Interviewer: What is the target?

Designer: A DUF1232 domain-containing protein from Planctomycetota, or possibly one domain of it. The site combines largely hydrophobic helical surfaces with loops, including the N-terminal stretch.

Interviewer: The target's sequence is: MNIASFPKNFQNFDRSDADKVLANAAAIQRKASFGPLREFAAIIPNLISMISDYLSGRYSRVPWATIAMSSAALLYVLVPLDACPDVIPVAGLLDDAAVLSFVWAAVKSDVETYLRWKAETAKSERN

The starting design, an 83-residue minibinder, is: DSEFEEFLSGFSEESLREIEKVAEELVKTFSEEELEKLLETAEERLEELKKSGDYDDATRRFAELFIFFLAFIIEKMKELKSQ

Computed backbone of the complex, before any changes:
């Protein structure tokens, strides 16, 4: 296993990648609603909202690893499944749902904390 | 590898427990040899794409996510076998 190449790209994840998620939010939502990733579609608005509040500085109580994983997963939704046939020639053993379930497991706790914060903030702003 | 450990340290203990649960289910489905072959293939293809420059950022990020996923599952599988 080559671990040396493994984490570098996520540690070099930058704001421009997250900005691409926001610029493509409607397309990401649409593509997830029709495809094999439909079960993932329900959490996409929450991920986009969290990333947006992070980039604007409204919410910073989330690890950068969570922002990077969430952004990578959302950009993954935009990739046609056949665009990387050579990367996944034996991917009949794995499917997109398994990869996204892994990402969700990694970010779920932080997203739930964010949603709690968002709900408290919305209540406060109404008063 | 300190970069891998540093990235993982960015997750909460609760998040790490959840991804371990997913990994434990997936190791029941796939052999280590199958996953290592996939990882090797994915790494080779990513290097080819970097050299050609003929890919978009979304394709590159997908390949990187896929490689991250495979490497983590393989490492977890090795941990479980050593127990």
């Amino acid at each position: 296993m080559n671990i040396a190449s493994f984490p570098k790209n996520f540690q070099n994840f930058d704001r421009s990648d997250a900005d691409k998620v926001l610029a493509n939010a409607a397309a990401i939502q649409r593509k997830a609603s029709f495809g094999p990733l439909r079960e993932f579609a329900a959490i996409i608005p929450n991920l986009i909202s969290m990333i947006s509040d992070y980039l604007s500085g409204r919410y910073s109580r989330v690890p950068w690893a969570t922002i990077a994983m969430s952004s990578a997963a959302l950009l993954y939704v935009l990739v046609p499944l056949d665009a990387c046939p050579d990367v996944i020639p034996v991917a009949g053993l794995l499917d997109d749902a398994a990869v996204l379930s892994f990402v969700w497991a990694a970010v779920k706790s932080d997203v739930e904390t964010y949603l709690r914060w968002k709900a408290e903030t919305a209540k406060s702003e109404r008063n | 590898d300190s970069e891998f450990e540093e990235f993982l340290s960015g997750f909460s203990e609760e998040s790490l427990r959840e991804i371990e649960k997913v990994a434990e289910e997936l190791v029941k489905t796939f052999s280590e040899e199958e996953l290592e072959k996939l990882l090797e293939t994915a790494e080779e293809r990513l290097e080819e794409l970097k050299k050609s420059g003929d890919y978009d950022d979304a394709t590159r990020r997908f390949a990187e996510l896929f490689i991250f996923f495979l490497a983590f599952i393989i490492e977890k599988m090795k941990e479980l076998k050593s127990q």

What kind of evidence is there?

Designer: Every structure and outcome here is computed, not measured. Each mutant is compared with the incumbent, the best design so far. Initially that is the starting design, which has no reliable placement on the target.

Interviewer: Could E18Y+L65M weaken the interaction?

Designer: Yes, it is predicted to. An acid in binder helix 2 becomes aromatic, and a leucine in helix 4 becomes a more flexible methionine. Neither design docks convincingly, so contacts cannot explain the loss.

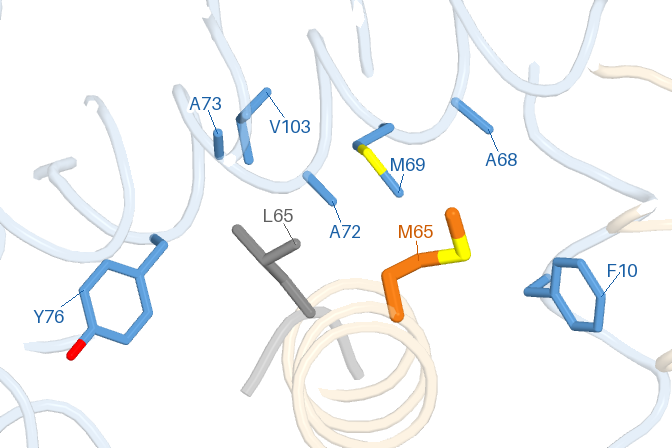
L65M, with the old side chain gray, the new one orange and target residues blue, including Met69, Ala72 and Tyr76. In every panel, a dashed line is a polar contact in that particular model; the text counts only contacts that most of the models share.

Interviewer: Is F11L+A58V a help, a hindrance or neither?

Designer: A predicted hindrance. A binder loop loses an aromatic ring, and helix 4 gains valine, which generally suits helices less than alanine does. The placement remains uncertain.

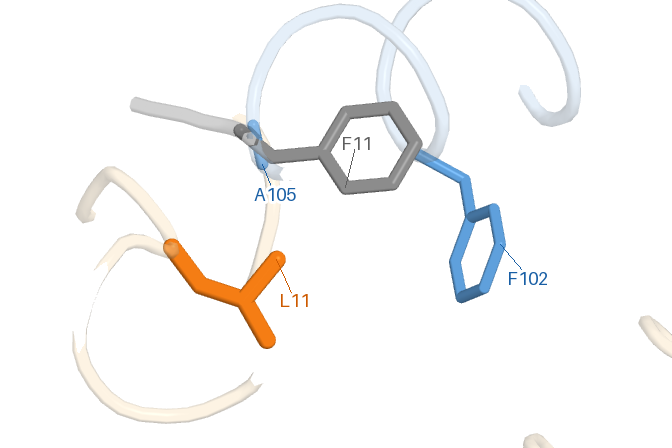
F11L near target Phe102 and Ala105, with the old binder laid onto the new pose.

Interviewer: Would F7M+F68Y+E75L leave binding unaffected?

Designer: No, binding is expected to drop. Binder helix 1 loses a ring, while helix 4 gains a hydroxyl and loses a charge. There are no dependable contacts to interpret.

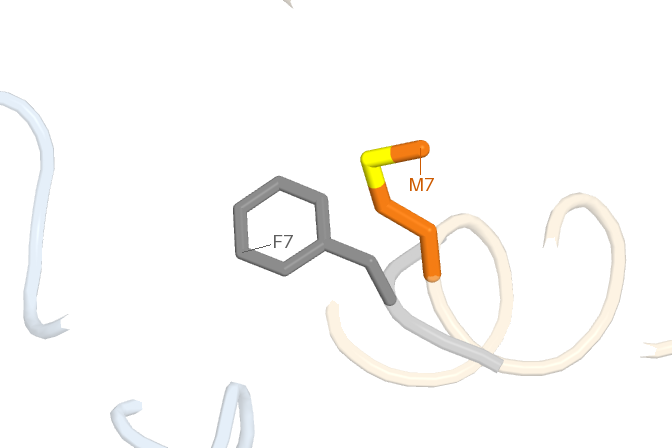
F7M, with the old binder laid onto the new pose and no target residue close enough to draw.

Interviewer: Does F7Y+E14R+E64G improve binding?

Designer: No, modelled binding worsens. Binder position 7 gains a hydroxyl, position 14 reverses charge, and glycine may loosen helix 4, though the docking is too uncertain to identify a cause.

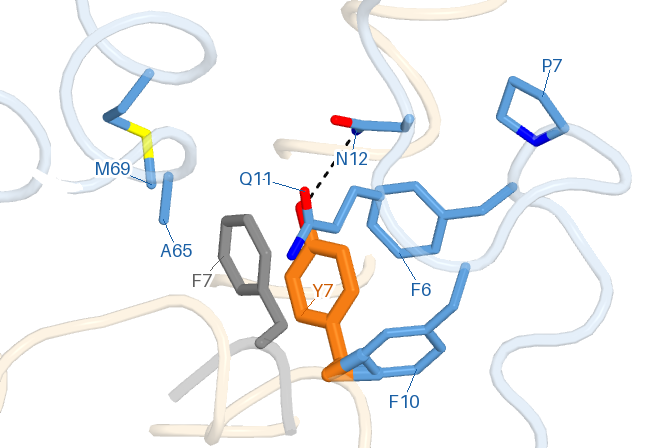
F7Y near target Phe6, Phe10 and Met69.

Interviewer: What is the net effect of G10W+R45I+A71F?

Designer: A net loss in predicted binding. Binder helices 1, 3 and 4 each gain a bulky hydrophobic residue, yet no clear binding arrangement emerges.

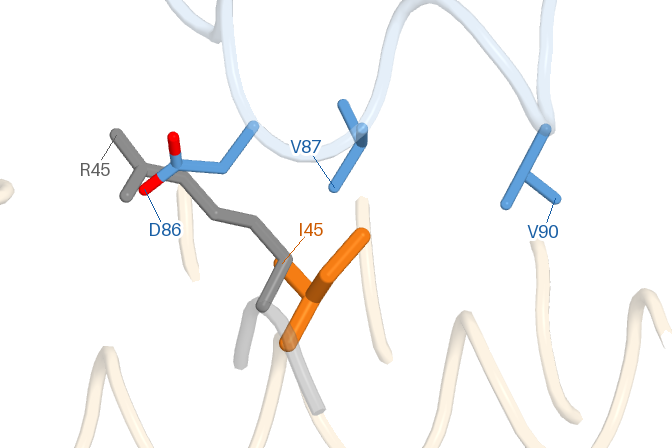
R45I near target Asp86, Val87 and Val90.

Interviewer: Could L38R+L39F+F72D weaken binding?

Designer: Yes, that is the prediction. Two hydrophobic binder residues, in helices 3 and 4, become charged, and Leu39 becomes aromatic. Burying a charge is costly, but without a trustworthy pose that explanation is a guess.

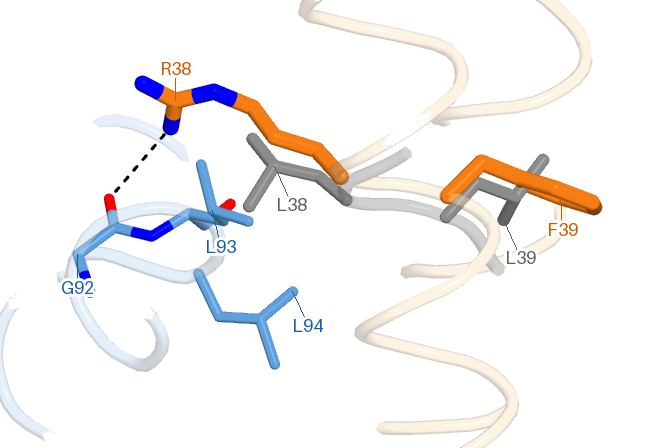
L38R+L39F near target Gly92, Leu93 and Leu94, with the old binder laid onto the new pose.

Interviewer: What is your verdict on L39F+F72I?

Designer: A hindrance, as modelled, again with no settled placement. Binder position 72 stays hydrophobic this time, so added charge cannot explain both losses.

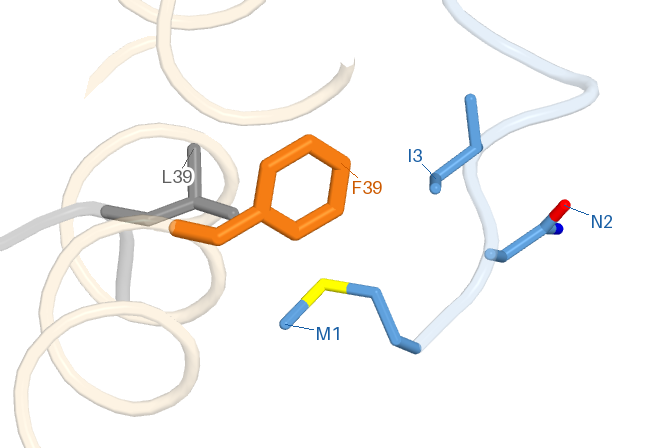
L39F near target Met1, Asn2 and Ile3.

Interviewer: Is it true that V22A+L65I+L70M leaves binding unchanged?

Designer: No, computed binding falls. These substitutions in binder helices 2 and 4 stay nonpolar but alter size or shape. The contacts are unresolved, and the starting design remains the incumbent.

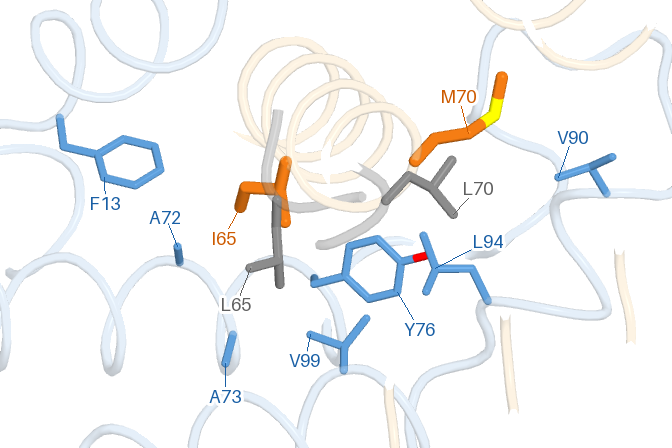
L65I+L70M near target Ala73, Tyr76, Leu94 and Val99.

Interviewer: Does E6R+E40K+D57S improve binding?

Designer: Yes, predicted binding improves, and this becomes the incumbent, now with a credible pose. Binder Arg6 in helix 1 hydrogen-bonds to target Gln11, and binder Ser57 in helix 4 to target Asp17. Removing an acid beside that aspartate plausibly relieves repulsion. Binder Lys40 makes no lasting contact, but all three substitutions reduce the net negative charge, and none can be credited alone.

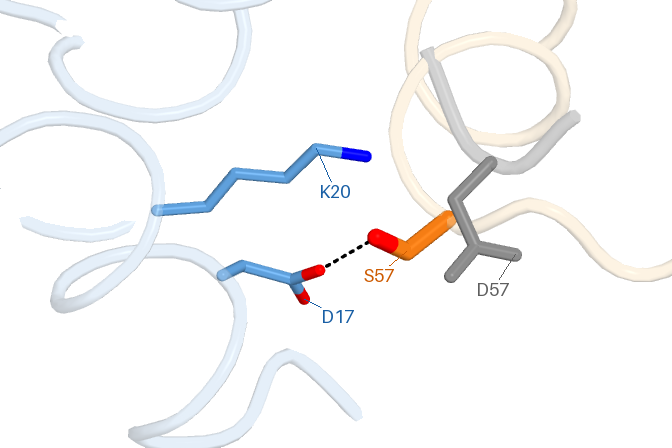
D57S near target Asp17 and Lys20.

Interviewer: What is the net effect of adding D1G+E43K+F66D?

Designer: A large predicted loss, and the pose becomes unreliable. In the incumbent, binder Asp1 and Glu43 only graze the target's N-terminal stretch, and binder Phe66 brushes target Val99. Such light contacts hardly explain the drop. Aspartate may be unwelcome near that valine, or the ring may support the binder's own fold.

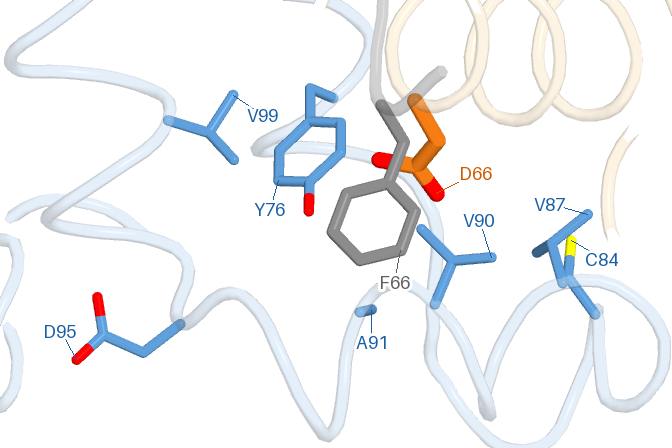
F66D near target Tyr76, Asp95 and Val99.

Interviewer: Could F7I+V22L+D56S weaken the interaction?

Designer: Yes, it is expected to weaken it greatly, leaving no clear docking. Beforehand, binder Phe7 rests against target Phe10 and Met69, binder Val22 meets target Phe102, and binder Asp56 just reaches target Lys20. Both packing residues remain hydrophobic, which suggests that shape matters too.

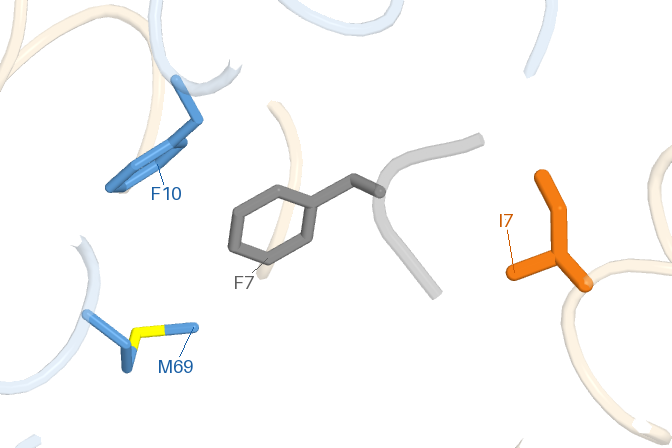
F7I near target Phe10 and Met69, with the mutant laid onto the earlier design's pose.

Interviewer: Is E18N+T29K+L38A a help, a hindrance or neither?

Designer: A predicted help, and all three carry forward. Binder Asn18 in helix 2 keeps the glutamate's packing against target Ala105 and adds a hydrogen bond to its backbone, perhaps because an amide can donate one. Binder Lys29 has no persistent contact, and binder Ala38 skims target Pro89. Elsewhere, binder Leu70 gains target Leu94, while binder Leu65 leaves target Tyr76. The gain belongs to the set.

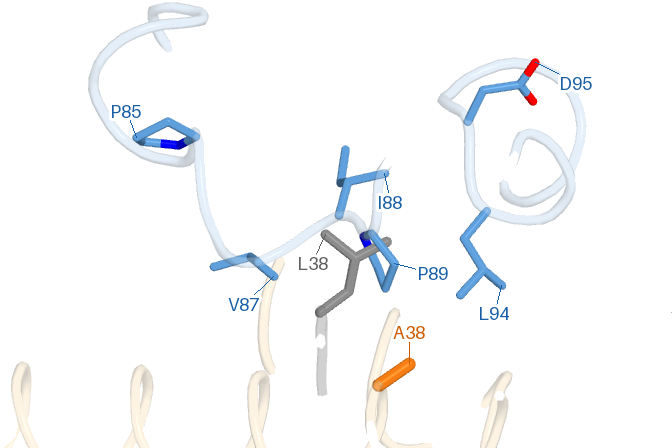
L38A near target Val87, Pro89 and Leu94.

Interviewer: Would T41N+L65W leave binding unaffected?

Designer: No, modelled binding drops. Binder Leu65 nestles among target Met69, Ala73, Val99 and Val103. Tryptophan keeps only Met69 and Val103, so it may fit that surface poorly. Binder Asn41 gains packing on target Val90, but binder Glu3, Phe7 and Ile19 each lose some of theirs.

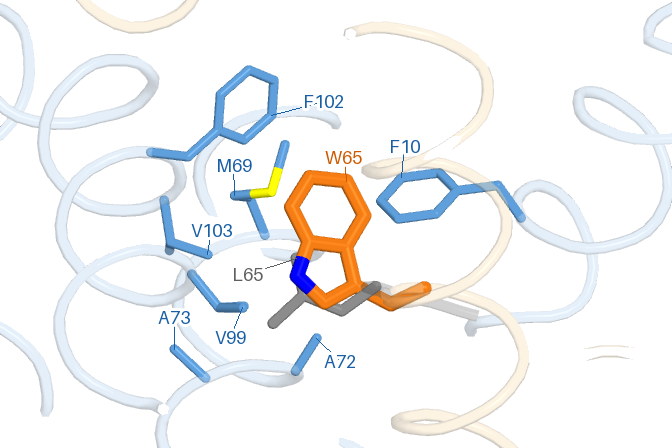
L65W near target Met69, Ala73, Val99 and Val103.

Interviewer: Does F4M+R61Q improve binding?

Designer: No, it is predicted to make it worse. Binder Phe4 lies against target Phe6, a contact methionine does not hold. Binder Arg61 in helix 4 forms a salt bridge with target Asp17 and packs against target Ala72 and Leu75, whereas glutamine offers only a hydrogen bond to that aspartate. Binder Asn18 also loses its bond to the target backbone. Any of these losses could contribute.

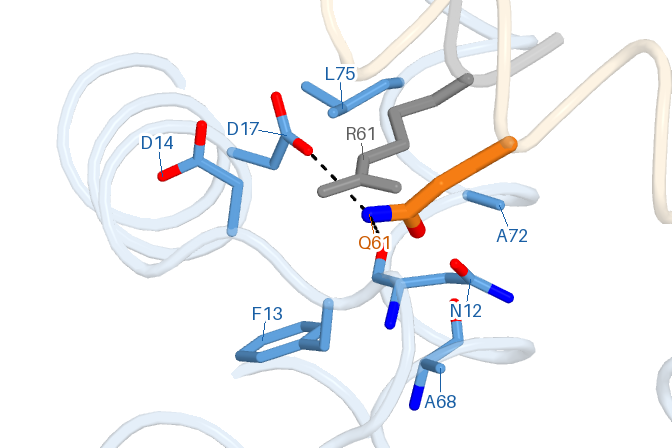
R61Q near target Asp17, Ala72 and Leu75.

Interviewer: What is the net effect of E47Q+F68I+F69N?

Designer: A large loss in computed binding, with no dependable pose. In the incumbent's helix 4, Phe68 contacts target Phe6, Met69 and Phe102, while its neighbour Phe69 covers target Leu94, Val99 and Phe102. A smaller side chain and a polar one probably cannot cover this oily patch. Binder Glu47 only grazes target Ser5, though its share is not isolated.

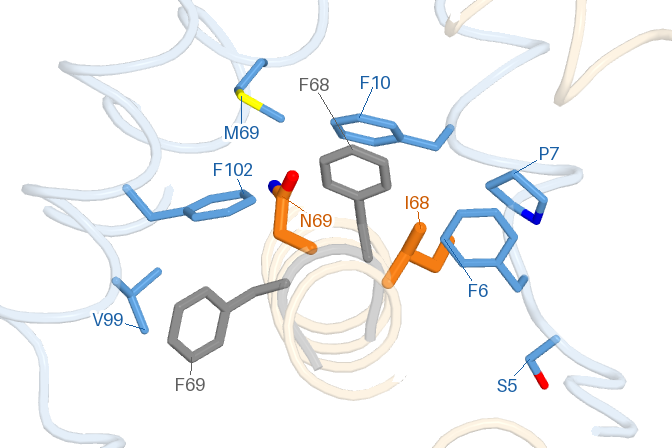
F68I+F69N near target Phe6, Met69, Val99 and Phe102, with the mutant laid onto the earlier design's pose.

Interviewer: Could I19F+L26F+T41K weaken binding?

Designer: Yes, the predicted drop is steep, and the placement becomes uncertain. Binder Ile19 in helix 2 fits against target Phe102, Ala105 and Ala106, where a rigid ring may be too bulky. Binder Leu26 has no stable contact to lose and binder Thr41 merely brushes target Asp86, but those substitutions could also matter.

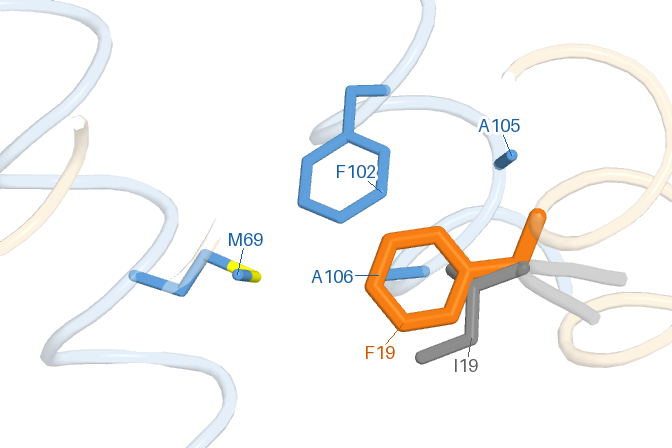
I19F near target Phe102, Ala105 and Ala106.

Interviewer: What is your verdict on I19M+R61A?

Designer: A large help to predicted binding, making this the incumbent. Binder Met19 holds target Phe102 and Ala106. Binder Ala61 keeps target Ala72 but gives up Leu75 and the salt bridge to Asp17. The pose shifts: binder Phe4 gains target Pro7, and binder Phe7 trades target Trp64 for Asn12 and Phe13. Binder Asn18 loses its hydrogen bond, and binder Glu3 leaves target Lys8.

Alanine may allow a closer approach than arginine or glutamine, and flexible methionine may adapt where phenylalanine cannot. Neither substitution appears alone, so both reasons are inferences.

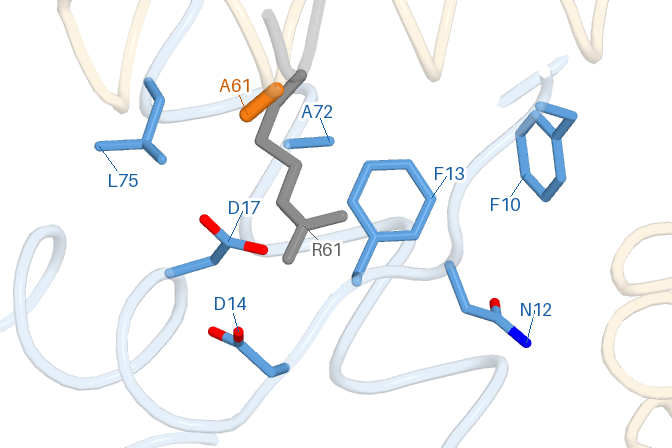
R61A near target Phe13, Asp17, Ala72 and Leu75.

Interviewer: Is it true that E3V+L46K+E64D leaves binding unaffected?

Designer: Yes, predicted binding is essentially unchanged, so the incumbent stays. Binder Asp64 preserves the glutamate's contacts with target Phe10, Gln11 and Phe13. Binder Val3 swaps a hydrogen bond to target Asn12 for packing against it and Phe10. Binder Lys46 takes over from Lys50 in bonding to the backbone of target Asn9. These exchanges may roughly cancel.

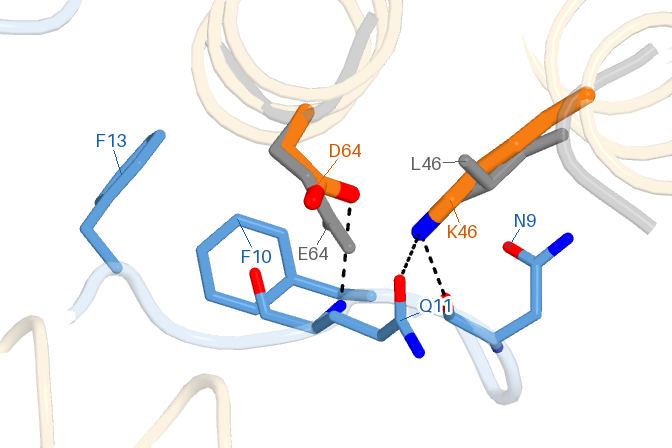
L46K+E64D near target Asn9, Phe10, Gln11 and Phe13.

Interviewer: Which design comes out best overall?

Designer: The one carrying E6R+E40K+D57S, E18N+T29K+L38A and I19M+R61A. It is predicted to bind far better than the start, with a confidently modelled interface.

Its sequence is: DSEFERFLSGFSEESLRNMEKVAEELVKKFSEEELEKALKTAEERLEELKKSGDYDSATRAFAELFIFFLAFIIEKMKELKSQ

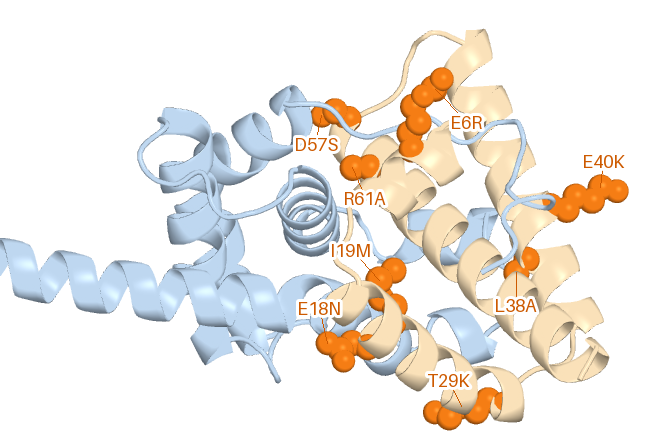
The whole final complex, with the target pale blue, the binder pale orange and side chains that differ from the start as orange spheres.

Interviewer: What does this target want from a binder?

Designer: The predictions favor a well-fitted hydrophobic face. Binder Phe4 and Phe7 meet the target's aromatic N-terminal stretch, while binder Phe68, Phe69 and Phe72 gather around target Phe102, joined by the binder's flexible Met19 and compact Val22. Against target Ala72, they favor leucine at binder position 65 and a small alanine at 61.

Polar groups complete the interface. Binder Arg60 pairs with target Asp17, and either acid at binder position 64 can bond to the backbone of target Gln11. Neutral residues at binder positions 18 and 57 accompany gains, although their hydrogen bonds do not persist in the final model.

The predictions disfavor replacing the binder's interface phenylalanines, putting large rings at positions 19 or 65, and placing charged or polar groups at 66, 69 or 72. Every mutant combines substitutions, so each preference for a single position remains an inference.